Reading an antibody interface on HPr, mutation by mutation

A lone phenylalanine is the only aromatic residue on the surface studied here, a mostly helical patch rich in glutamate and aspartate. The target is the phosphocarrier protein HPr from Clostridia, and the binder is an antibody Fv. All structures and binding effects described here are computed predictions, not measurements.

Target sequence: MVSEKVIVLNPTGLHARPAAQLIKTAAQFKSHIIISKDNQQGSAKSLIALLGLGIRQGTEITVMAEGPDEEDALSSLIELIRSGFGELKSY

Starting design: VH: EVQLVESGGGLVQPKGSLKLSCAASGFTFSSNAMNWVRQAPGKGLEWVARISSKRFNYVTYYADSVKDRFTISRDDSQSMLYLQMNNLKTEDTAMYYCVRIPYTYWGQGTSVTVSS VL: DIQMTQSPASLSASVGETVTITCRASGNIKNYLAWFQQKQGKSPQLLVYNANNLADGVPSRFSGSGSGTQYSLKINSLQPEDFGSYYCQHRDNKSSTFGGGTKLEIK

Here is the predicted structure of the unmutated complex.
Amino acid sequence: MVSEKVIVLNPTGLHARPAAQLIKTAAQFKSHIIISKDNQQGSAKSLIALLGLGIRQGTEITVMAEGPDEEDALSSLIELIRSGFGELKSY
Amino acid sequence: EVQLVESGGGLVQPKGSLKLSCAASGFTFSSNAMNWVRQAPGKGLEWVARISSKRFNYVTYYADSVKDRFTISRDDSQSMLYLQMNNLKTEDTAMYYCVRIPYTYWGQGTSVTVSS
Amino acid sequence: DIQMTQSPASLSASVGETVTITCRASGNIKNYLAWFQQKQGKSPQLLVYNANNLADGVPSRFSGSGSGTQYSLKINSLQPEDFGSYYCQHRDNKSSTFGGGTKLEIK
Repeated sequence: MVSEKVIVLNPTGLHARPAAQLIKTAAQFKSHIIISKDNQQGSAKSLIALLGLGIRQGTEITVMAEGPDEEDALSSLIELIRSGFGELKSY
Repeated sequence: EVQLVESGGGLVQPKGSLKLSCAASGFTFSSNAMNWVRQAPGKGLEWVARISSKRFNYVTYYADSVKDRFTISRDDSQSMLYLQMNNLKTEDTAMYYCVRIPYTYWGQGTSVTVSS
Repeated sequence: DIQMTQSPASLSASVGETVTITCRASGNIKNYLAWFQQKQGKSPQLLVYNANNLADGVPSRFSGSGSGTQYSLKINSLQPEDFGSYYCQHRDNKSSTFGGGTKLEIK
């Protein structure tokens, strides 16, 4: 199991379109991927779970991955989040 | 858009050396594990080497067929991936591809021919 | 290390036929298997990941199935653009292993 904290930088946070992008990326990995905010968590592969976390610009979240590709999964998700989902200038 | 461009291939004699390069753009290079995959003429795909990202401390892995002869390395400041190939054999003749994880981004390849 | 045995090595079929390519792993790979298509002179392209998920843009006539050590790629209603080579792949955070490949030729 691997994890990292990251601050959500894009103006809309994990609203529907950024959440859909995150799910699409997460679906490429076999690992279980969990997003945590405070004491609440949800699967990175579930739109309803992600929207339910209420993640906005400036929110610190923890991304956790566990499985045979956990390192690649964590790296890909962290980089997508840090890139701002196309709502920031190019990375 | 993600781009991977290999270079440095060519004709080399057995026991010679060659260094391949892959220039990466369109993504944060330092955050991605990188691989070399090769394909001998008329043959299938063979994984060669992997180097992990900065987060995972640049750990390297090699196929048994190239272990101790090839060295994968990276320069994150230049967004470059390298493959140093030493003590080359005719069996190393192949097209060499640079590949980003997940395996959805492949370069066009650079050709290496090891022949007397 | 996991070994991947792919069959058949070559296959000829007519447009409109259904074909099946198989891969057998030397141990349980728990559906962590991908399928790639490689057209002549081109780099490989991902078709299927995690055994049964189609990659973006892949026509629905392609499907993957299997579990444990036995996996299959099925192409329904074969089209002229489907000829080329196909490879299965297992990978983890350390290494990757490809099957030997299947060359699909259209009659």

The prefixes H: and L: mark the binder's heavy and light chains, and target residues carry no prefix. Numbering is sequential along each chain and follows no antibody scheme. The starting design is the first lead, and each step is made on the current lead and compared with it.

Step 1. Where does H:F56R stand relative to the current lead in binding HPr?

Prediction: Far behind. In CDR-H2, H:F56 rests against V2 and E71. With arginine there, the complex cannot be modelled reliably, so the new contacts are unknown. A positive charge looks suited to E71, but it may be a poor substitute for a ring lying on nonpolar atoms.

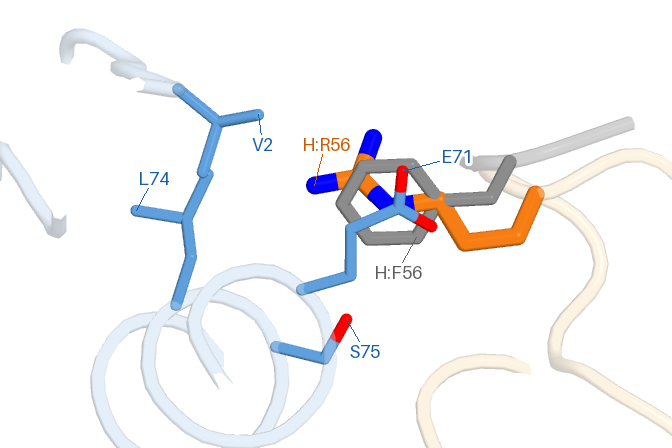
H:F56R with target V2, E71, L74 and S75, showing the old side chain in gray, the new one in orange and target residues in blue. Only one of the repeated predictions is pictured each time, with dashes for its possible hydrogen bonds; some don't hold up in repeat predictions, and the text doesn't count them.

Step 2. Does H:T28F + H:N32L reduce binding to the target?

Prediction: No, it greatly increases it, and this variant becomes the current lead. In CDR-H1, H:T28 hydrogen-bonds to E79, while H:N32 has no lasting contact. The new H:F28 bonds to E79 through its backbone and covers E79, R82 and S83, and H:L32 settles against S75 and E79. Broader packing along this helix probably outweighs losses elsewhere, including the salt bridge from L:R91 to D72. The gain belongs to the pair, since neither mutation is made alone.

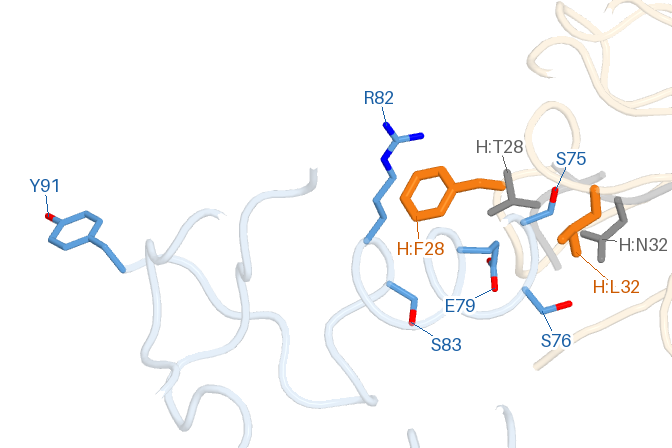
H:T28F + H:N32L with target residues including S75, E79, R82 and S83.

Step 3. How does H:P102Q look for binding?

Prediction: Poor; binding deteriorates. Proline and glutamine at this CDR-H3 position both touch F29, the site's phenylalanine, so the contacts do not explain the loss. Proline's rigid ring may help hold the loop in shape.

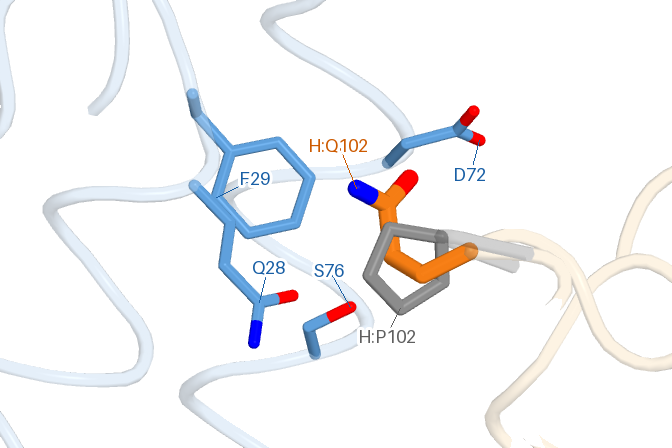
H:P102Q with target Q28, F29, D72 and S76.

Step 4. Where does H:R50G stand against the current lead?

Prediction: Far behind. H:R50, in CDR-H2, forms a salt bridge with D72, whereas glycine makes no stable contact. Extra packing by H:R55 and H:P102 does not compensate. The likely cost is leaving an acidic group in the interface without its positive partner.

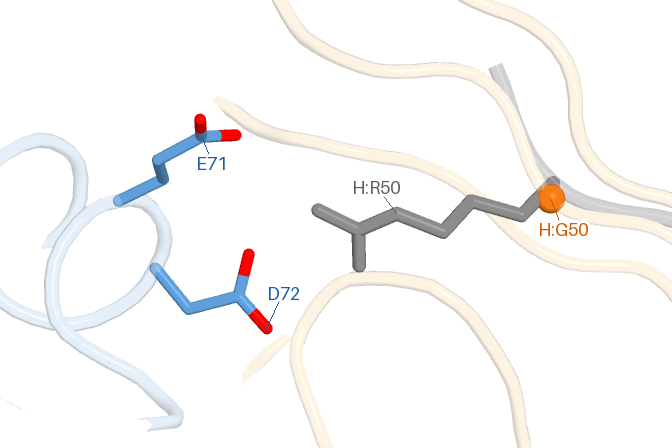
H:R50G with target E71 and D72.

Step 5. Does H:R50S weaken binding?

Prediction: Yes, greatly. Serine also loses the bridge to D72, with the same adjustments elsewhere. Since a small polar side chain fails as glycine does, the missing reach and charge of arginine are a likelier cause than glycine's flexibility.

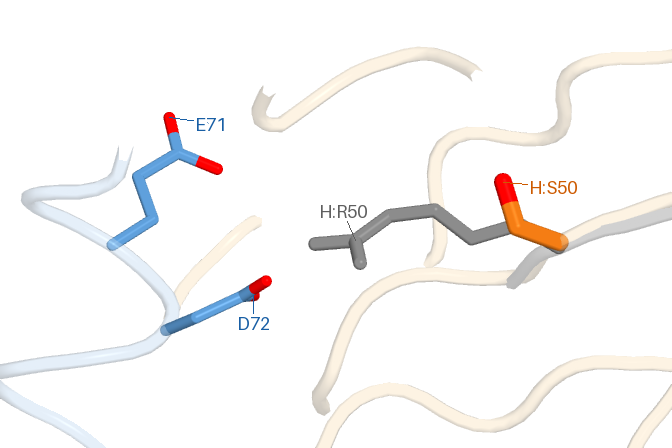
H:R50S with target E71 and D72.

Step 6. How does binding fare with H:F28N + H:R100F?

Prediction: Very poorly; it deteriorates sharply. In the current lead, H:F28 lies across E79, R82 and S83, and H:R100 in CDR-H3 just grazes E79. The variant yields no dependable bound arrangement. Losing the ring at H:28 or the positive charge near E79 could each hurt, and this step cannot separate them.

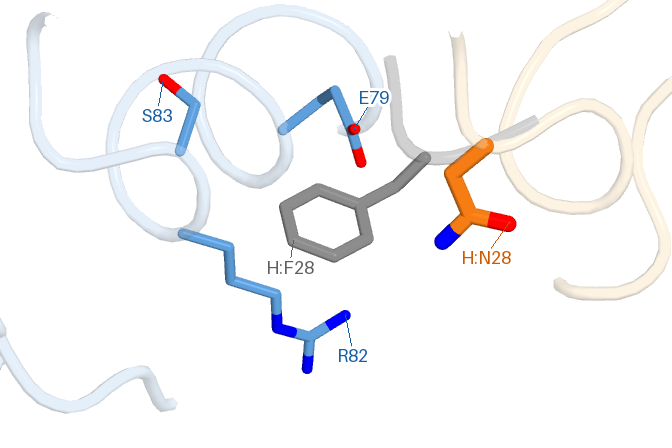
H:F28N with target E79, R82 and S83.

Step 7. How does H:F56K compare with the current lead in binding?

Prediction: It falls far behind. Lysine stays against E71 and even forms a salt bridge with it, but loses phenylalanine's contact with V2. Together with H:F56R, this suggests that the position needs nonpolar surface more than a complementary charge. A salt bridge must repay the cost of taking water from its charged groups, so it need not be a net gain.

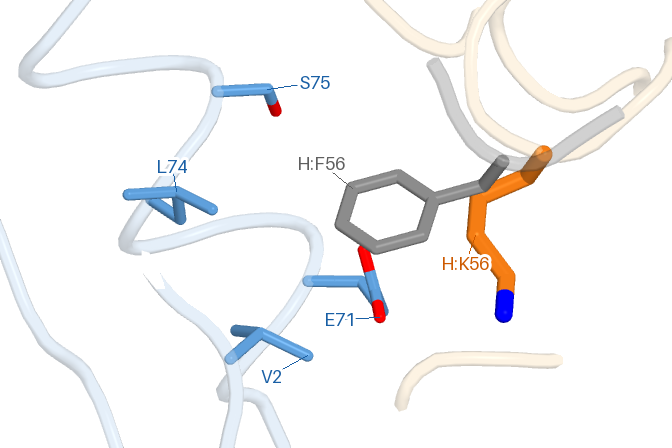
H:F56K with target V2, E71, L74 and S75.

Step 8. Does H:I101D reduce binding to HPr?

Prediction: Yes, severely. H:I101 in CDR-H3 sits against D72, and the aspartate variant has no trustworthy placement on the target. A plausible reason is that it removes nonpolar packing while bringing a negative charge up to another.

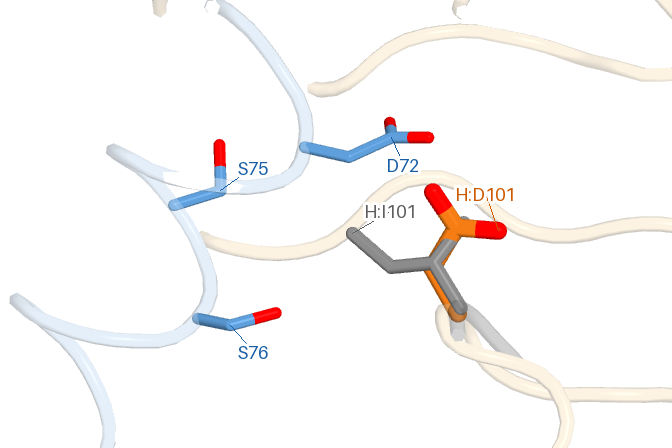
H:I101D with target D72, S75 and S76.

Step 9. How does L:Y32S + L:Y49Q look for binding?

Prediction: Unremarkable, with binding about unchanged. L:Y32 in CDR-L1 contacts K30 and D69 and hydrogen-bonds to D69, whereas serine only brushes K30 and P68. In the framework, glutamine keeps the contact of L:Y49 with Q28 but loses A27. New hydrogen bonds from L:N50, L:N53 and L:N93 to the target backbone may offset these losses. The current lead keeps both tyrosines.

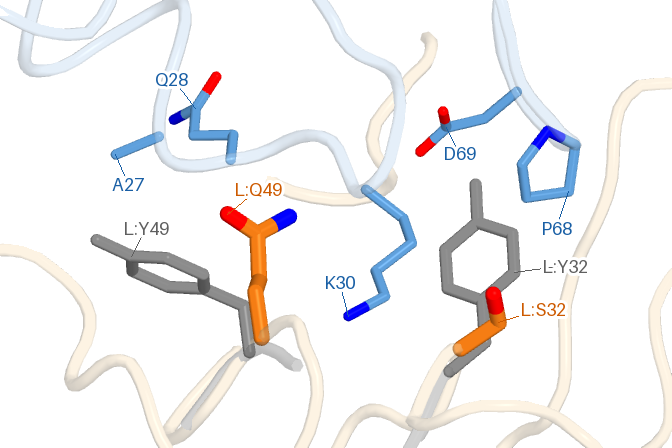
L:Y32S + L:Y49Q with target A27, Q28, K30, P68 and D69.

Step 10. Where does L:N93D stand relative to the current lead?

Prediction: Ahead, and the mutation is carried forward. In CDR-L3, L:N93 hydrogen-bonds to the backbone of P68 and lies against D69 and E71. Aspartate keeps that packing, bonds backbone to backbone with P68, and adds hydrogen bonds to the backbone of E70, E71 and D72. Neighbouring L:D92 also gains contact with P68. E70 to D72 begin a helix, where free backbone NH groups suit a carboxylate, and this probably outweighs repulsion from the side chains of E71 and D72.

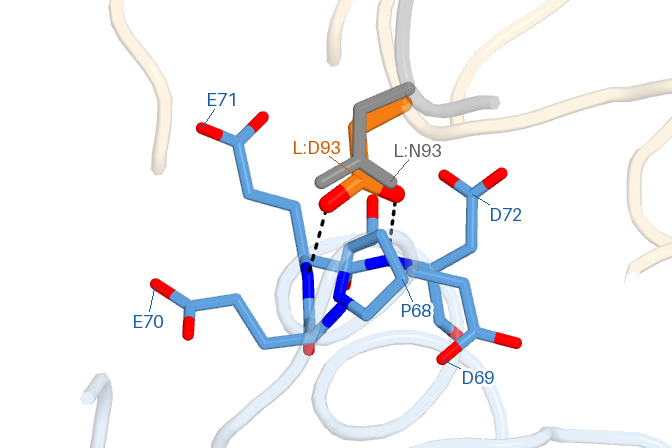
L:N93D with target P68, D69, E70, E71 and D72.

Step 11. Does H:S31E weaken binding to the target?

Prediction: No, it strengthens it, and this variant becomes the current lead. H:S31 in CDR-H1 hydrogen-bonds to R82, whereas glutamate lies against R82 and forms a salt bridge with it. The backbone bond to S75 and the contact with E79 remain, although H:R55 loses a hydrogen bond to the backbone of S3. The gain likely comes from pairing with a positive residue on an otherwise acidic helix.

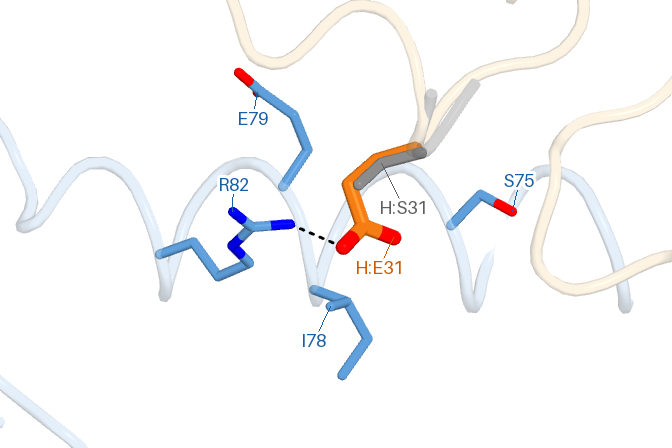
H:S31E with target S75, I78, E79 and R82.

Step 12. How does binding fare with H:S30I?

Prediction: It stays about the same. Neither serine nor isoleucine at this CDR-H1 position keeps in touch with the target, so the added nonpolar surface apparently has nothing to cover. Serine is retained.

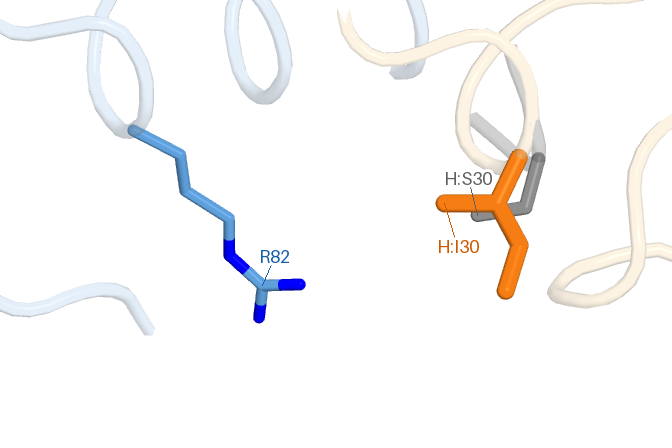
H:S30I with target R82.

Step 13. Where does H:F28E stand against the current lead?

Prediction: Behind. Glutamate preserves the backbone hydrogen bond and packing with E79 but gives up the ring's contacts with R82 and S83. It forms no salt bridge with R82, and H:E31 stops packing against that residue. This single mutation supports a contribution from the phenylalanine side chain itself, and suggests that an acid near R82 helps only when well placed.

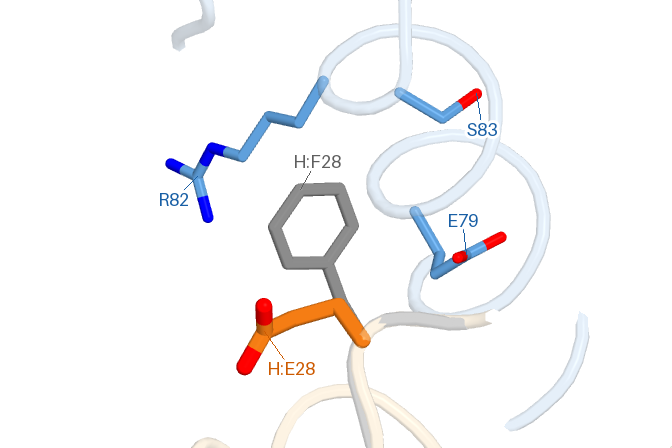
H:F28E with target E79, R82 and S83.

Step 14. Does H:S53G reduce binding?

Prediction: No, binding roughly holds. H:S53 in CDR-H2 only skims S75, and glycine loses even that. So marginal a contact seems to contribute little, and the current lead is unchanged.

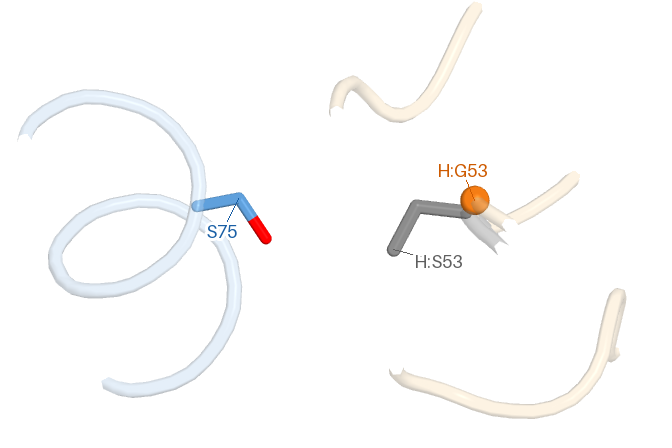
H:S53G with target S75.

Step 15. How does H:L32W + L:Y49F look for binding?

Prediction: Very poor; binding drops steeply. Tryptophan keeps leucine's contacts with S75 and E79, reaches S76 and hydrogen-bonds to E79. However, H:F28 loses its backbone bond to E79 and its hold on R82 and S83. L:F49 meets A27 and Q28 just as tyrosine does. The bulky tryptophan may be displacing CDR-H1, although the paired change leaves the blame uncertain.

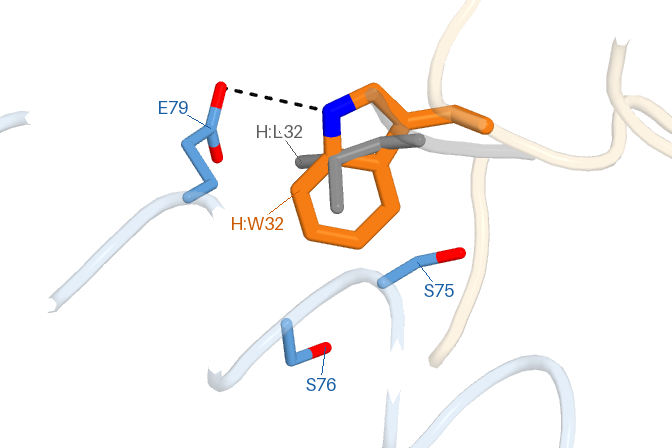
H:L32W with target S75, S76 and E79.

Step 16. How does H:F27L + L:D56N compare with the current lead in binding?

Prediction: It falls far behind. L:D56 in CDR-L2 rests against K24 and forms a salt bridge with it, while neutral asparagine hardly makes contact. At H:27 in CDR-H1, both side chains only graze E79. A regained bridge from L:R91 to D72 does not rescue the variant. The lost pairing with K24 is the visible suspect, but H:F27 may also support its loop from within.

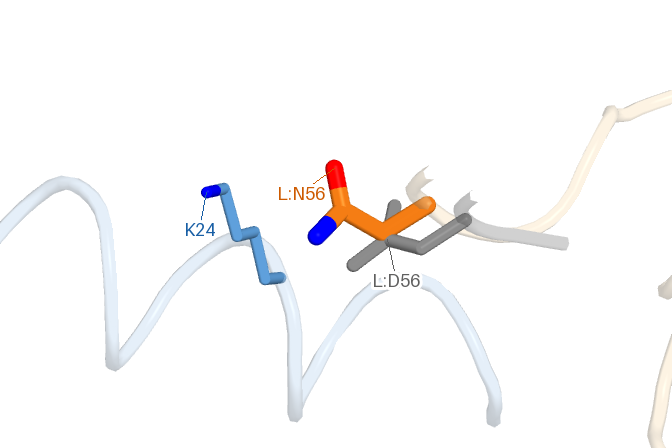
L:D56N with target K24.

Step 17. Does H:P102G reduce binding to HPr?

Prediction: Yes, it reduces it. In the current lead, H:P102 nestles against Q28 and F29, and glycine holds neither. Glutamine also falls short here despite touching F29, so proline probably offers both a compact packing surface and a restrained backbone.

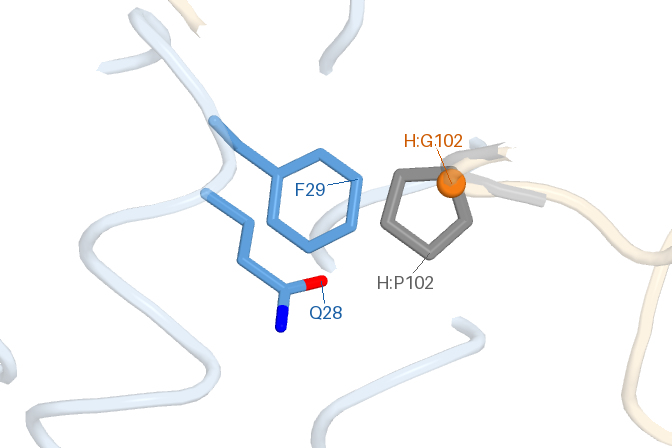
H:P102G with target Q28 and F29.

The best design overall is the lead from step 11, carrying H:T28F + H:S31E + H:N32L + L:N93D. It is predicted to bind far better than the starting design, and its interface is modelled with confidence.

Final design: VH: EVQLVESGGGLVQPKGSLKLSCAASGFFFSELAMNWVRQAPGKGLEWVARISSKRFNYVTYYADSVKDRFTISRDDSQSMLYLQMNNLKTEDTAMYYCVRIPYTYWGQGTSVTVSS VL: DIQMTQSPASLSASVGETVTITCRASGNIKNYLAWFQQKQGKSPQLLVYNANNLADGVPSRFSGSGSGTQYSLKINSLQPEDFGSYYCQHRDDKSSTFGGGTKLEIK

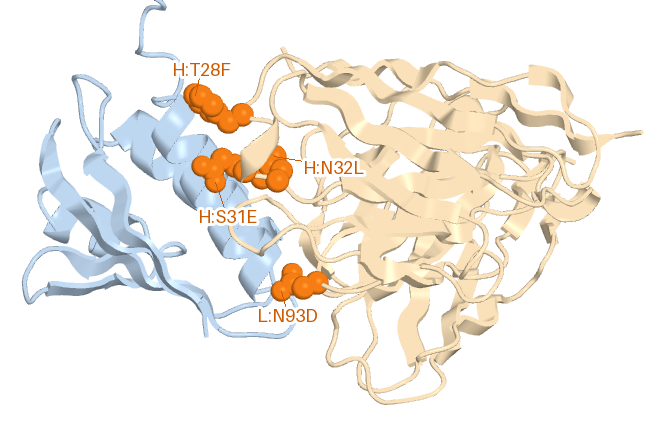
The whole final complex, with the target in pale blue, the binder in pale orange and the side chains that differ from the start as orange spheres.

The predictions favor a binder that covers the helix from S75 to S83 with CDR-H1, using an aromatic ring at H:28, a medium-sized nonpolar side chain at H:32 and a glutamate at H:31 to meet R82. They favor arginine at H:50 for D72, phenylalanine at H:56 against V2 and E71, isoleucine at H:101 against D72, and proline at H:102 beside Q28 and F29. On the light chain, they favor aspartate at L:93 for the backbone of E70 to D72 and, less certainly, aspartate at L:56 for K24. The changes tried at H:30 and H:53, and jointly at L:32 and L:49, make little predicted difference.

The predictions argue against shortening H:R50, putting a positive charge at H:56, placing an acid at H:28 or H:101, replacing H:P102 with a flexible residue and, probably, crowding H:32 with tryptophan. Although the site is acidic overall, they favor charges that have a specific, well-placed partner, with nonpolar packing preserved around them.